# A minibinder on xylose isomerase

The binder covers a largely polar surface of xylose isomerase from Bacillota, built mostly of loops, with a few residues from helices and a strand. Acidic and basic side chains lie side by side there, with hydrophobic ones scattered among them.

Target sequence: MKYATRINSFLRFDSNLLNAFQSIGAIEGVDYVDLNYPEHFADYDIEVIKAKMEECGLKCNAINLRFRDKYIGGEFGNHEPSISQDAIALCREAADACRRLGGNQMIIWLGFDGFDYSFQIDYVSYWNRIVKAFRDVCDYSGVPVSIEYKPYEERVHAFIDSFGTAVSVLHDVDRENLGVTLDFCHMLMKKENPAFAAAWLLERGKLYNIHLNDGEGSTDDGLMVGTVNFWKTVEVMYYLKKYDFQGVIYFDTFPKREKAVEECEANIRMCRRIEQLIDTYGLCRMEKVVEQNDAVAVSNMMVALL

The starting minibinder, 70 residues long: SKAEEEVKELIRRARYLISDSEDGRHTAADRREIADRGREIYRKLSEFPPTEKVKKFKKELEALIERFSR

This is the structural model for those sequences.
């Protein structure tokens, strides 16, 4: 498995981005980072960023769009056409940065597109603006583009709030280079099954990235991988192995009382242990258990995996 | 200059505070800490000439402080 970690966890007490690359690059098992656009490009020329990443043995996995300020009323679907056009332009800039860094993809999370009250927006025209904007960005980007969804927090109702909505947008946009980024906590917040979403997308070649973390189900807790929902995490890892996932596992975890390096190392140990459990038990044996549709056989498999 | 480097550092701290505040769940204690850090950066930035960049980040910090003081 390939791993990337959250740079902002390393910037909490040292705001120098280049020092963060040094610290991350020293972690055994981390060969990738994600960068936030525009904020991680604000202090250093992109060639300086690229050179430091190479020096530290780090590759760009994804460029994550970060919308704020004027976008609080919406990004792609915003009622103000000039704000929607600026959101598209920002994505085009991020795509340019992604290509220059040799990144695997650009990730778009439309946290402000949404509504808080009945009658606040026209749902159909909002949908059509989002689809049109994704088509524009996908046609320009020159890299894979990925939808990341989250049910709420920035809005009472995010517009792309669920697996079903994200897949519907994916289908309506209809572009070869559009796929999905799944976040484990975001799926828990909607009471979705993470492995079901992963399997569906993997079968169709549309799981571009996965954000692993953990949580208690109602908020974006960003806890360490596998620490709360161990068996749901094992099930996700099973499908990643079954479909030979070629992407990068991104640790979207939020160290509050933990040191960023130690938290990242803990996430890697958990993922490697889960992979070892699957390999030792045997992927084909697990497939046979799944084929039986037998809850007791599943329980016996879980006991044997421990 | 030293003044220019101090302003750059304060702007970096503001940028990453704002970005980090957008991620995840915040307890009442976390919200107080975010607001307190925002006020400290705002106060220090106010000691420097009000360039367009300084004014921009002071405005963003005002919004952050208001959001997390509720």

All structures and binding outcomes here are model predictions, so experiments might show something different. Each step makes one or two substitutions in the reference, meaning the best design so far.

## The first helix and its neighbor

Does Ser19 to Asp make this binder stickier to the target? Yes, it is predicted to be stickier, and it becomes the reference. In the binder's first helix, Ser19 hydrogen-bonds to target Asn8 and Glu39. Asp keeps the Asn8 bond, adds one to target Asn36 and forms a salt bridge with target Arg66. These gains appear to outweigh the nearby negative charge of Glu39 and two salt bridges lost elsewhere.

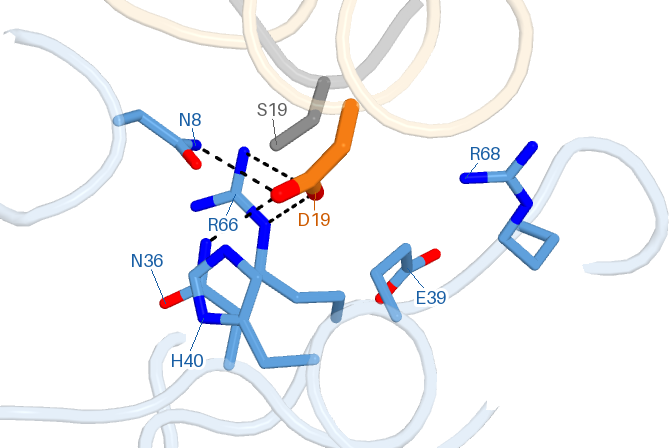
Ser19 to Asp, with the old side chain gray, the new one orange, and target residues including Asn8, Asn36, Glu39 and Arg66 blue. Throughout, dashed lines are the polar contacts of just the one model drawn; the text follows the consensus of the predictions, so the two can differ.

With Arg12 to Leu and Asp19 to Thr, would the binder hold the target more firmly? No, the predicted hold is far less firm. In the reference, binder Arg12 rests against target Ser15 and Asp43, while Asp19 supplies the charge that pairs with target Arg66. The variant cannot be placed reliably, so its contacts are unknown and the blame cannot be divided.

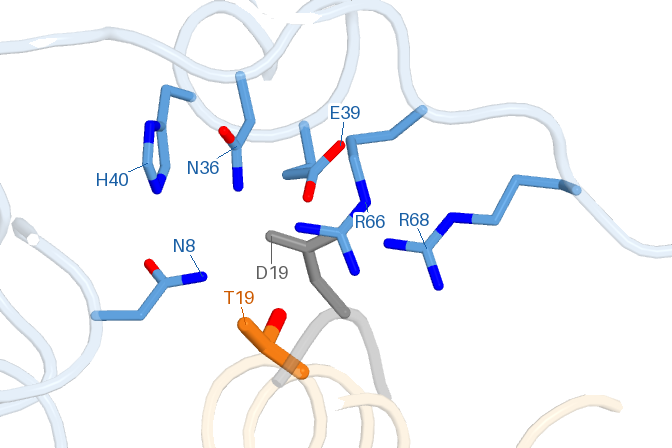
Asp19 to Thr, shown with target Asn8, Asn36, Glu39 and Arg66.

Would you expect binder Arg12 to Tyr, on its own, to loosen the hold? Yes, the modelled hold loosens greatly. The arginine hydrogen-bonds to the backbone of target Ser15 and lies beside the acidic Asp43. No dependable pose emerges with Tyr, but a flexible, positive side chain plausibly suits this spot better than a neutral one.

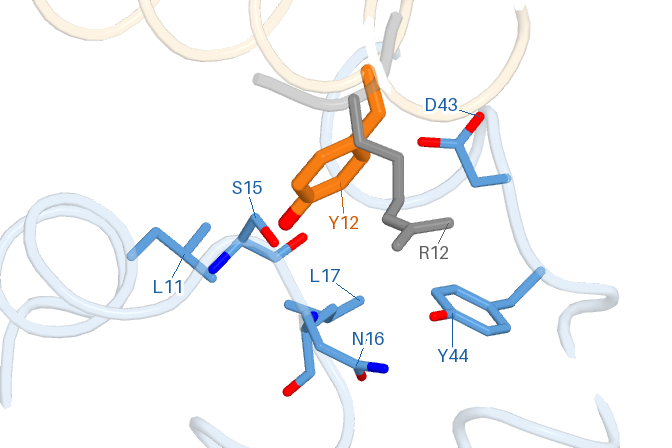
Binder Arg12 to Tyr, shown with target Ser15, Asn16 and Asp43.

For binding, is Glu33 to Tyr an improvement or a regression? It is a predicted regression. From the binder's second helix, Glu33 forms a salt bridge with the target's Arg12, which Tyr only grazes. Losing that charge pair is the likely cost, though the binder's own Arg12 also loses its bond to target Ser15.

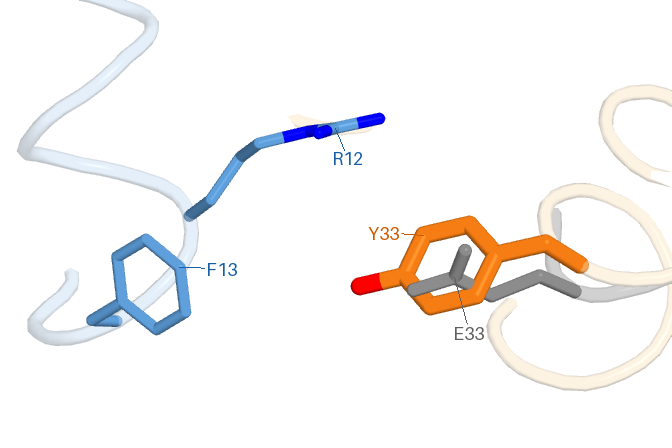
Glu33 to Tyr, beside target Arg12 and Phe13.

## The loop and the face of the first helix

Following Asp23 to Trp, how does the binder compare with the reference? It is predicted to bind far worse. Asp23, in the loop after the first helix, makes salt bridges with target Arg6 and Arg66. Trp instead lies against target Trp109, Glu153 and Phe254, and several first-helix contacts rearrange. The added packing seems a poor trade for an acid between two arginines.

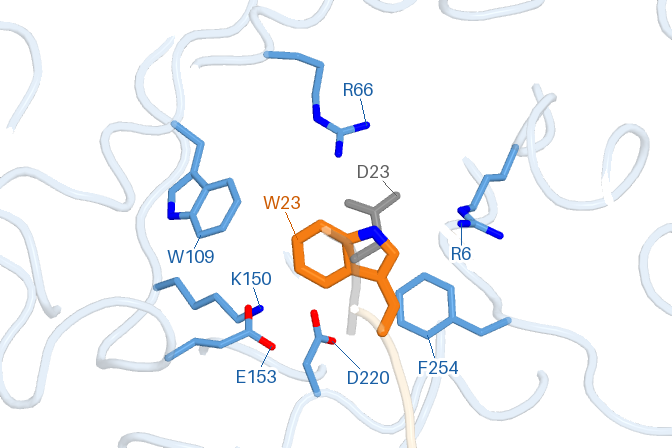
Asp23 to Trp, among target Arg6, Arg66, Trp109, Glu153 and Phe254.

Relative to the reference, do Glu9 to Gly and Tyr16 to Asn give a tighter or a looser binder? A looser one, by prediction. Both sit in the first helix, where position 9 only brushes target Ser15 before and after. Tyr16 nestles against target Leu11, Ser15 and His40 and bonds to Asp43, whereas Asn has just Leu11 and a bond to the Ser15 backbone. Reduced packing may matter, as may glycine's tendency to weaken helices.

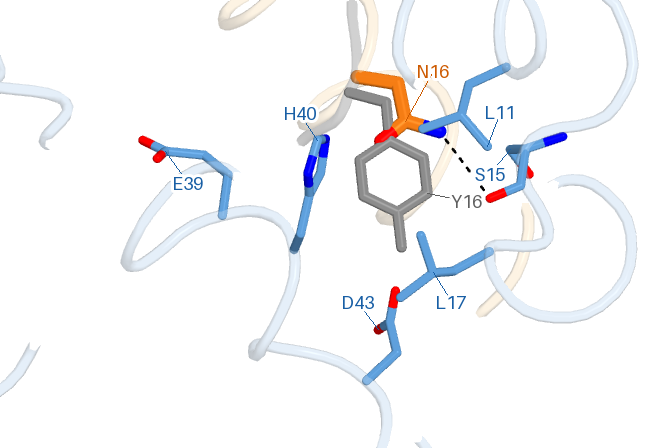
Tyr16 to Asn, with target Leu11, Ser15, His40 and Asp43.

Does Tyr16 to His alone make the binder stickier? No, it is computed to be less sticky. His touches target Asn8 and Leu11 but gives up Ser15, His40 and Asp43. This isolated substitution suggests that the smaller ring covers too little of the patch.

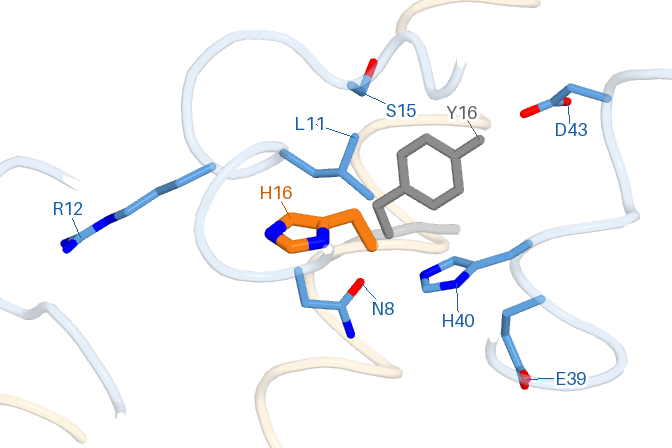
Tyr16 to His, with target Asn8, Leu11, Ser15 and His40.

With Asp23 to Tyr, would the binder hold on more firmly? No, far less firmly, the prediction says. Its placement is too uncertain for contacts to be read. Like Trp, however, Tyr adds bulk and removes the charge facing target Arg6 and Arg66, which may explain both results.

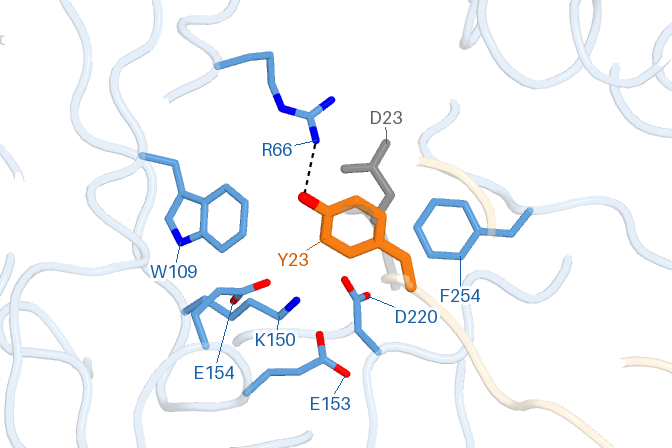
Asp23 to Tyr, shown with target Arg66, Trp109, Glu153 and Phe254.

Would you expect Glu22 to Leu to loosen the hold? No, the predicted hold is about unchanged, and the reference keeps Glu. At the end of the first helix, Glu22 has only glancing contact with target Arg66 and Glu154. Leu leans on target Arg66 and Arg68, and two salt bridges appear elsewhere. The contacts do not explain why these additions bring no benefit.

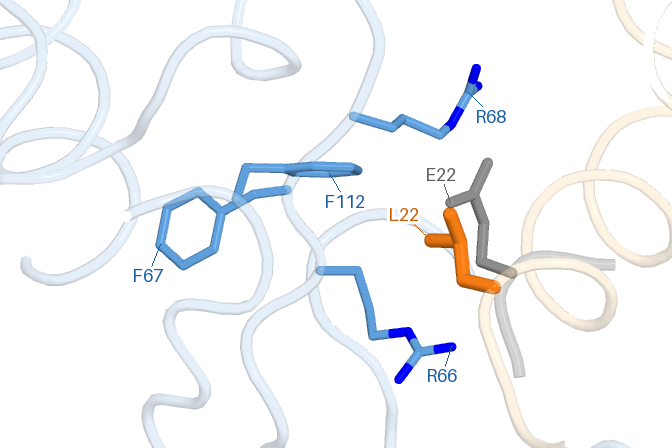
Glu22 to Leu, near target Arg66, Arg68 and Phe112.

Is the variant with Arg13 to Gln and Asp19 to Ser an improvement or a regression? It is a large regression in computed binding. Position 13, in the first helix, hardly reaches target Ser15 with either side chain. Ser19 gives up the links that Asp's side chain makes to target Asn36 and Arg66. The first step suggests that this reversal contributes, though it may not account for the whole drop.

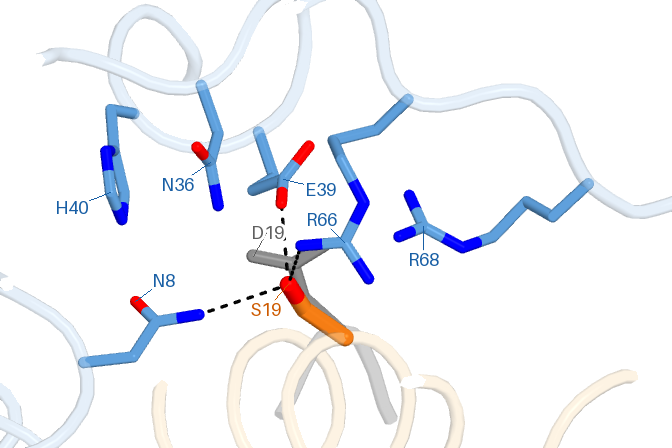
Asp19 to Ser, with target Asn8, Asn36, Glu39 and Arg66.

Following Glu22 to Phe, how does binding compare with the reference? It is predicted to be better, so Phe22 joins Asp19 in the new reference. Where Glu scarcely meets the target, the ring settles against target Arg68 and Phe112. An aromatic face suits both arginine's flat end and another ring, and reaching Phe112 may be what sets Phe apart from Leu.

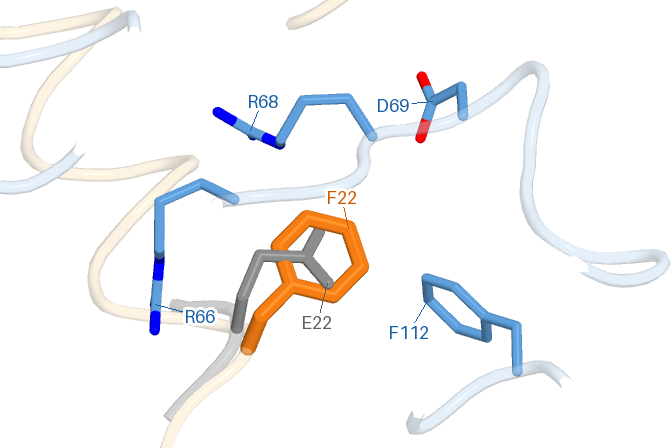
Glu22 to Phe, near target Arg66, Arg68 and Phe112.

Do Tyr16 to Trp and Arg25 to His together make a tighter or a looser binder? A tighter one in the model, and both are carried forward. Trp16 keeps target Leu11, trades Ser15 and His40 for target Asn8 and Arg12, and bonds to the Asn8 backbone. In the loop, His25 retains the arginine's contacts with target Thr219, Asp220 and Lys256 and adds a hydrogen bond to Glu153. Either substitution, or both, could supply the gain.

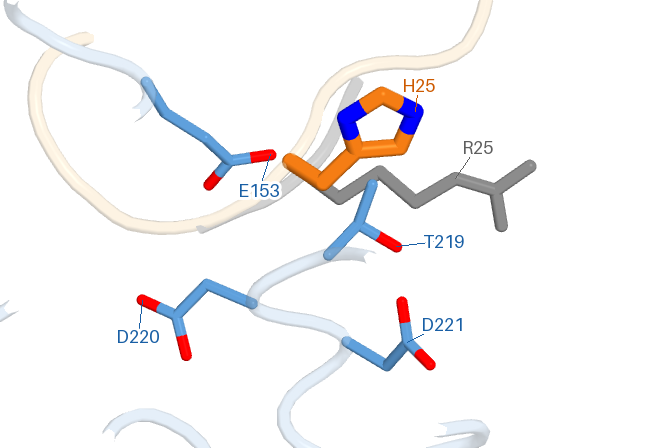
Arg25 to His, with target Glu153, Thr219, Asp220 and Asp221.

Do Trp16 to Ile and Asp30 to Glu make the binder stickier? No, it is expected to be less sticky. Of the tryptophan's partners, Ile keeps only target Leu11. In the second helix, Glu30 preserves the salt bridge to target Lys256 but not Asp's close packing, and binder His25 loses its backbone bond to that lysine. Both sites lose contact, so neither can be singled out.

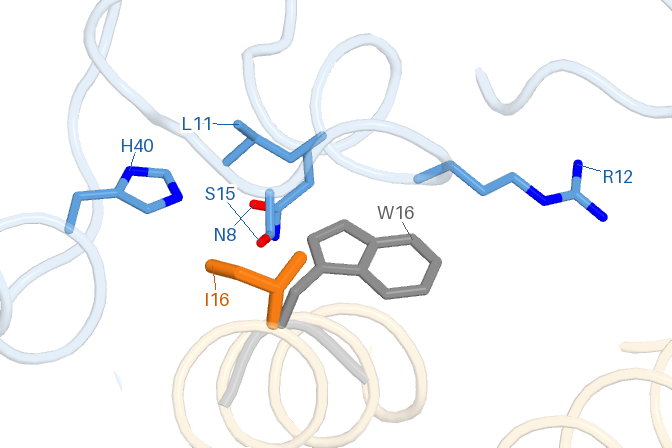
Trp16 to Ile, with target Asn8, Leu11 and Arg12.

## Charged positions in the loop and first helix

With Asp23 to Gln, would the binder hold the target more firmly? No, its predicted hold is less firm. Gln stays against target Phe254 and hydrogen-bonds to target Arg6 and Asp252, but both salt bridges disappear. Since even a modestly sized neutral residue falls short, the charge itself probably matters.

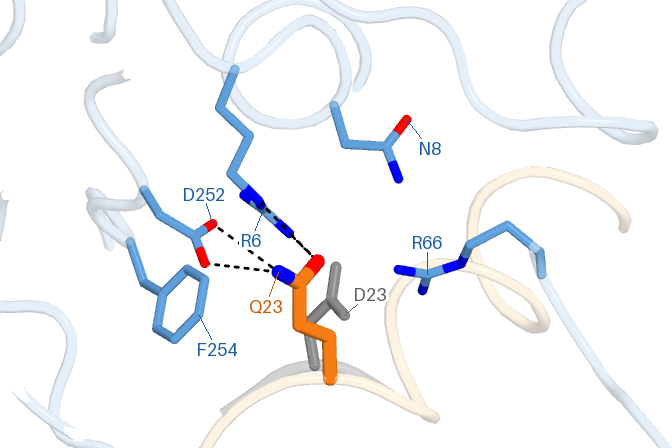
Asp23 to Gln, among target Arg6, Arg66, Asp252 and Phe254.

Would you expect Arg15 to Lys and Asp20 to Glu to loosen the hold? Yes, the computed hold loosens greatly, although both charges are preserved. Lys15 keeps the salt bridge to target Asp43 but loses the arginine's packing against Glu39 and Ala42. Glu20 pairs with target Arg12 instead of Arg6, and binder Trp16 loses touch with target Asn8 and Arg12. Side-chain length and shape seem to matter at one or both positions.

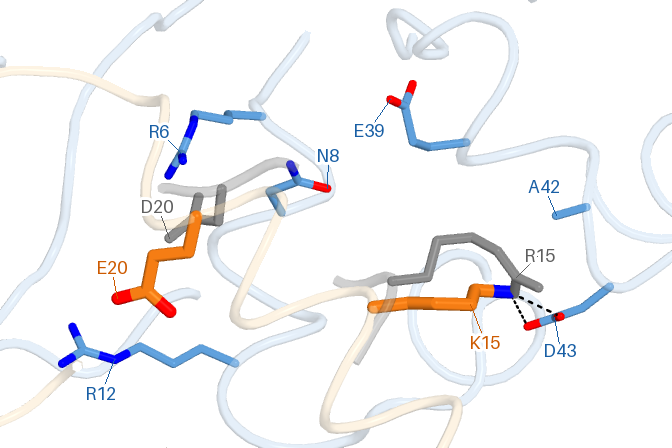
Arg15 to Lys and Asp20 to Glu, with target Arg6, Arg12, Glu39, Ala42 and Asp43.

Is Arg13 to His an improvement or a regression? Neither, as predicted binding is on par with the reference, which keeps Arg. The arginine merely skims target Ser15, while His makes a backbone hydrogen bond with it, apparently too peripheral to matter.

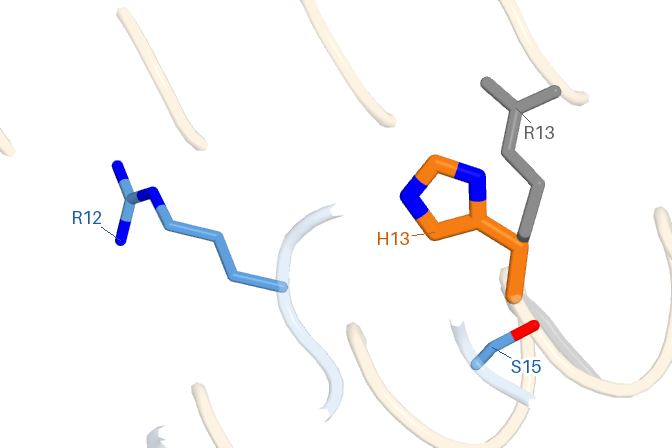
Arg13 to His, beside target Arg12 and Ser15.

## The interface as a whole

The best design overall carries Tyr16 to Trp, Ser19 to Asp, Glu22 to Phe and Arg25 to His. It is predicted to bind far better than the start, and its interface is modelled with confidence.

Final sequence: SKAEEEVKELIRRARWLIDDSFDGHHTAADRREIADRGREIYRKLSEFPPTEKVKKFKKELEALIERFSR

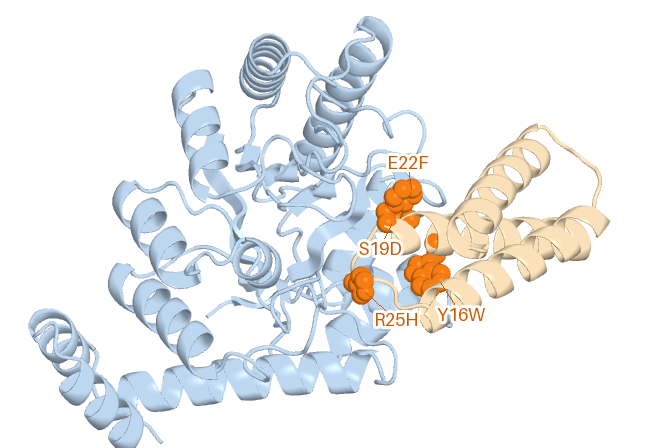
The final complex, with the target pale blue, the binder pale orange and the side chains that differ from the start as orange spheres.

The predictions favor short acids facing the target's arginines. In the final design, binder Asp19 pairs with target Arg66 and Arg68, Asp23 with Arg6 and Arg66, and Asp20 with Arg6. They also favor aromatic rings alongside those charges: Phe22 against target Arg68 and Phe112, and a large ring at position 16 over target Leu11. Trp16 and the loop's His25, which reaches target Glu153, are supported only as a pair.

Around this center, the predictions favor keeping binder Arg12 and Arg15 near target Asp43, Asp30 beside target Lys256, and Glu33 in the second helix, though the evidence for positions 15, 20 and 30 comes from double substitutions. They argue against neutral residues at 19 and 23, especially bulky ones at 23, against smaller side chains at 16, and against assuming that a substitution is harmless because it keeps the charge.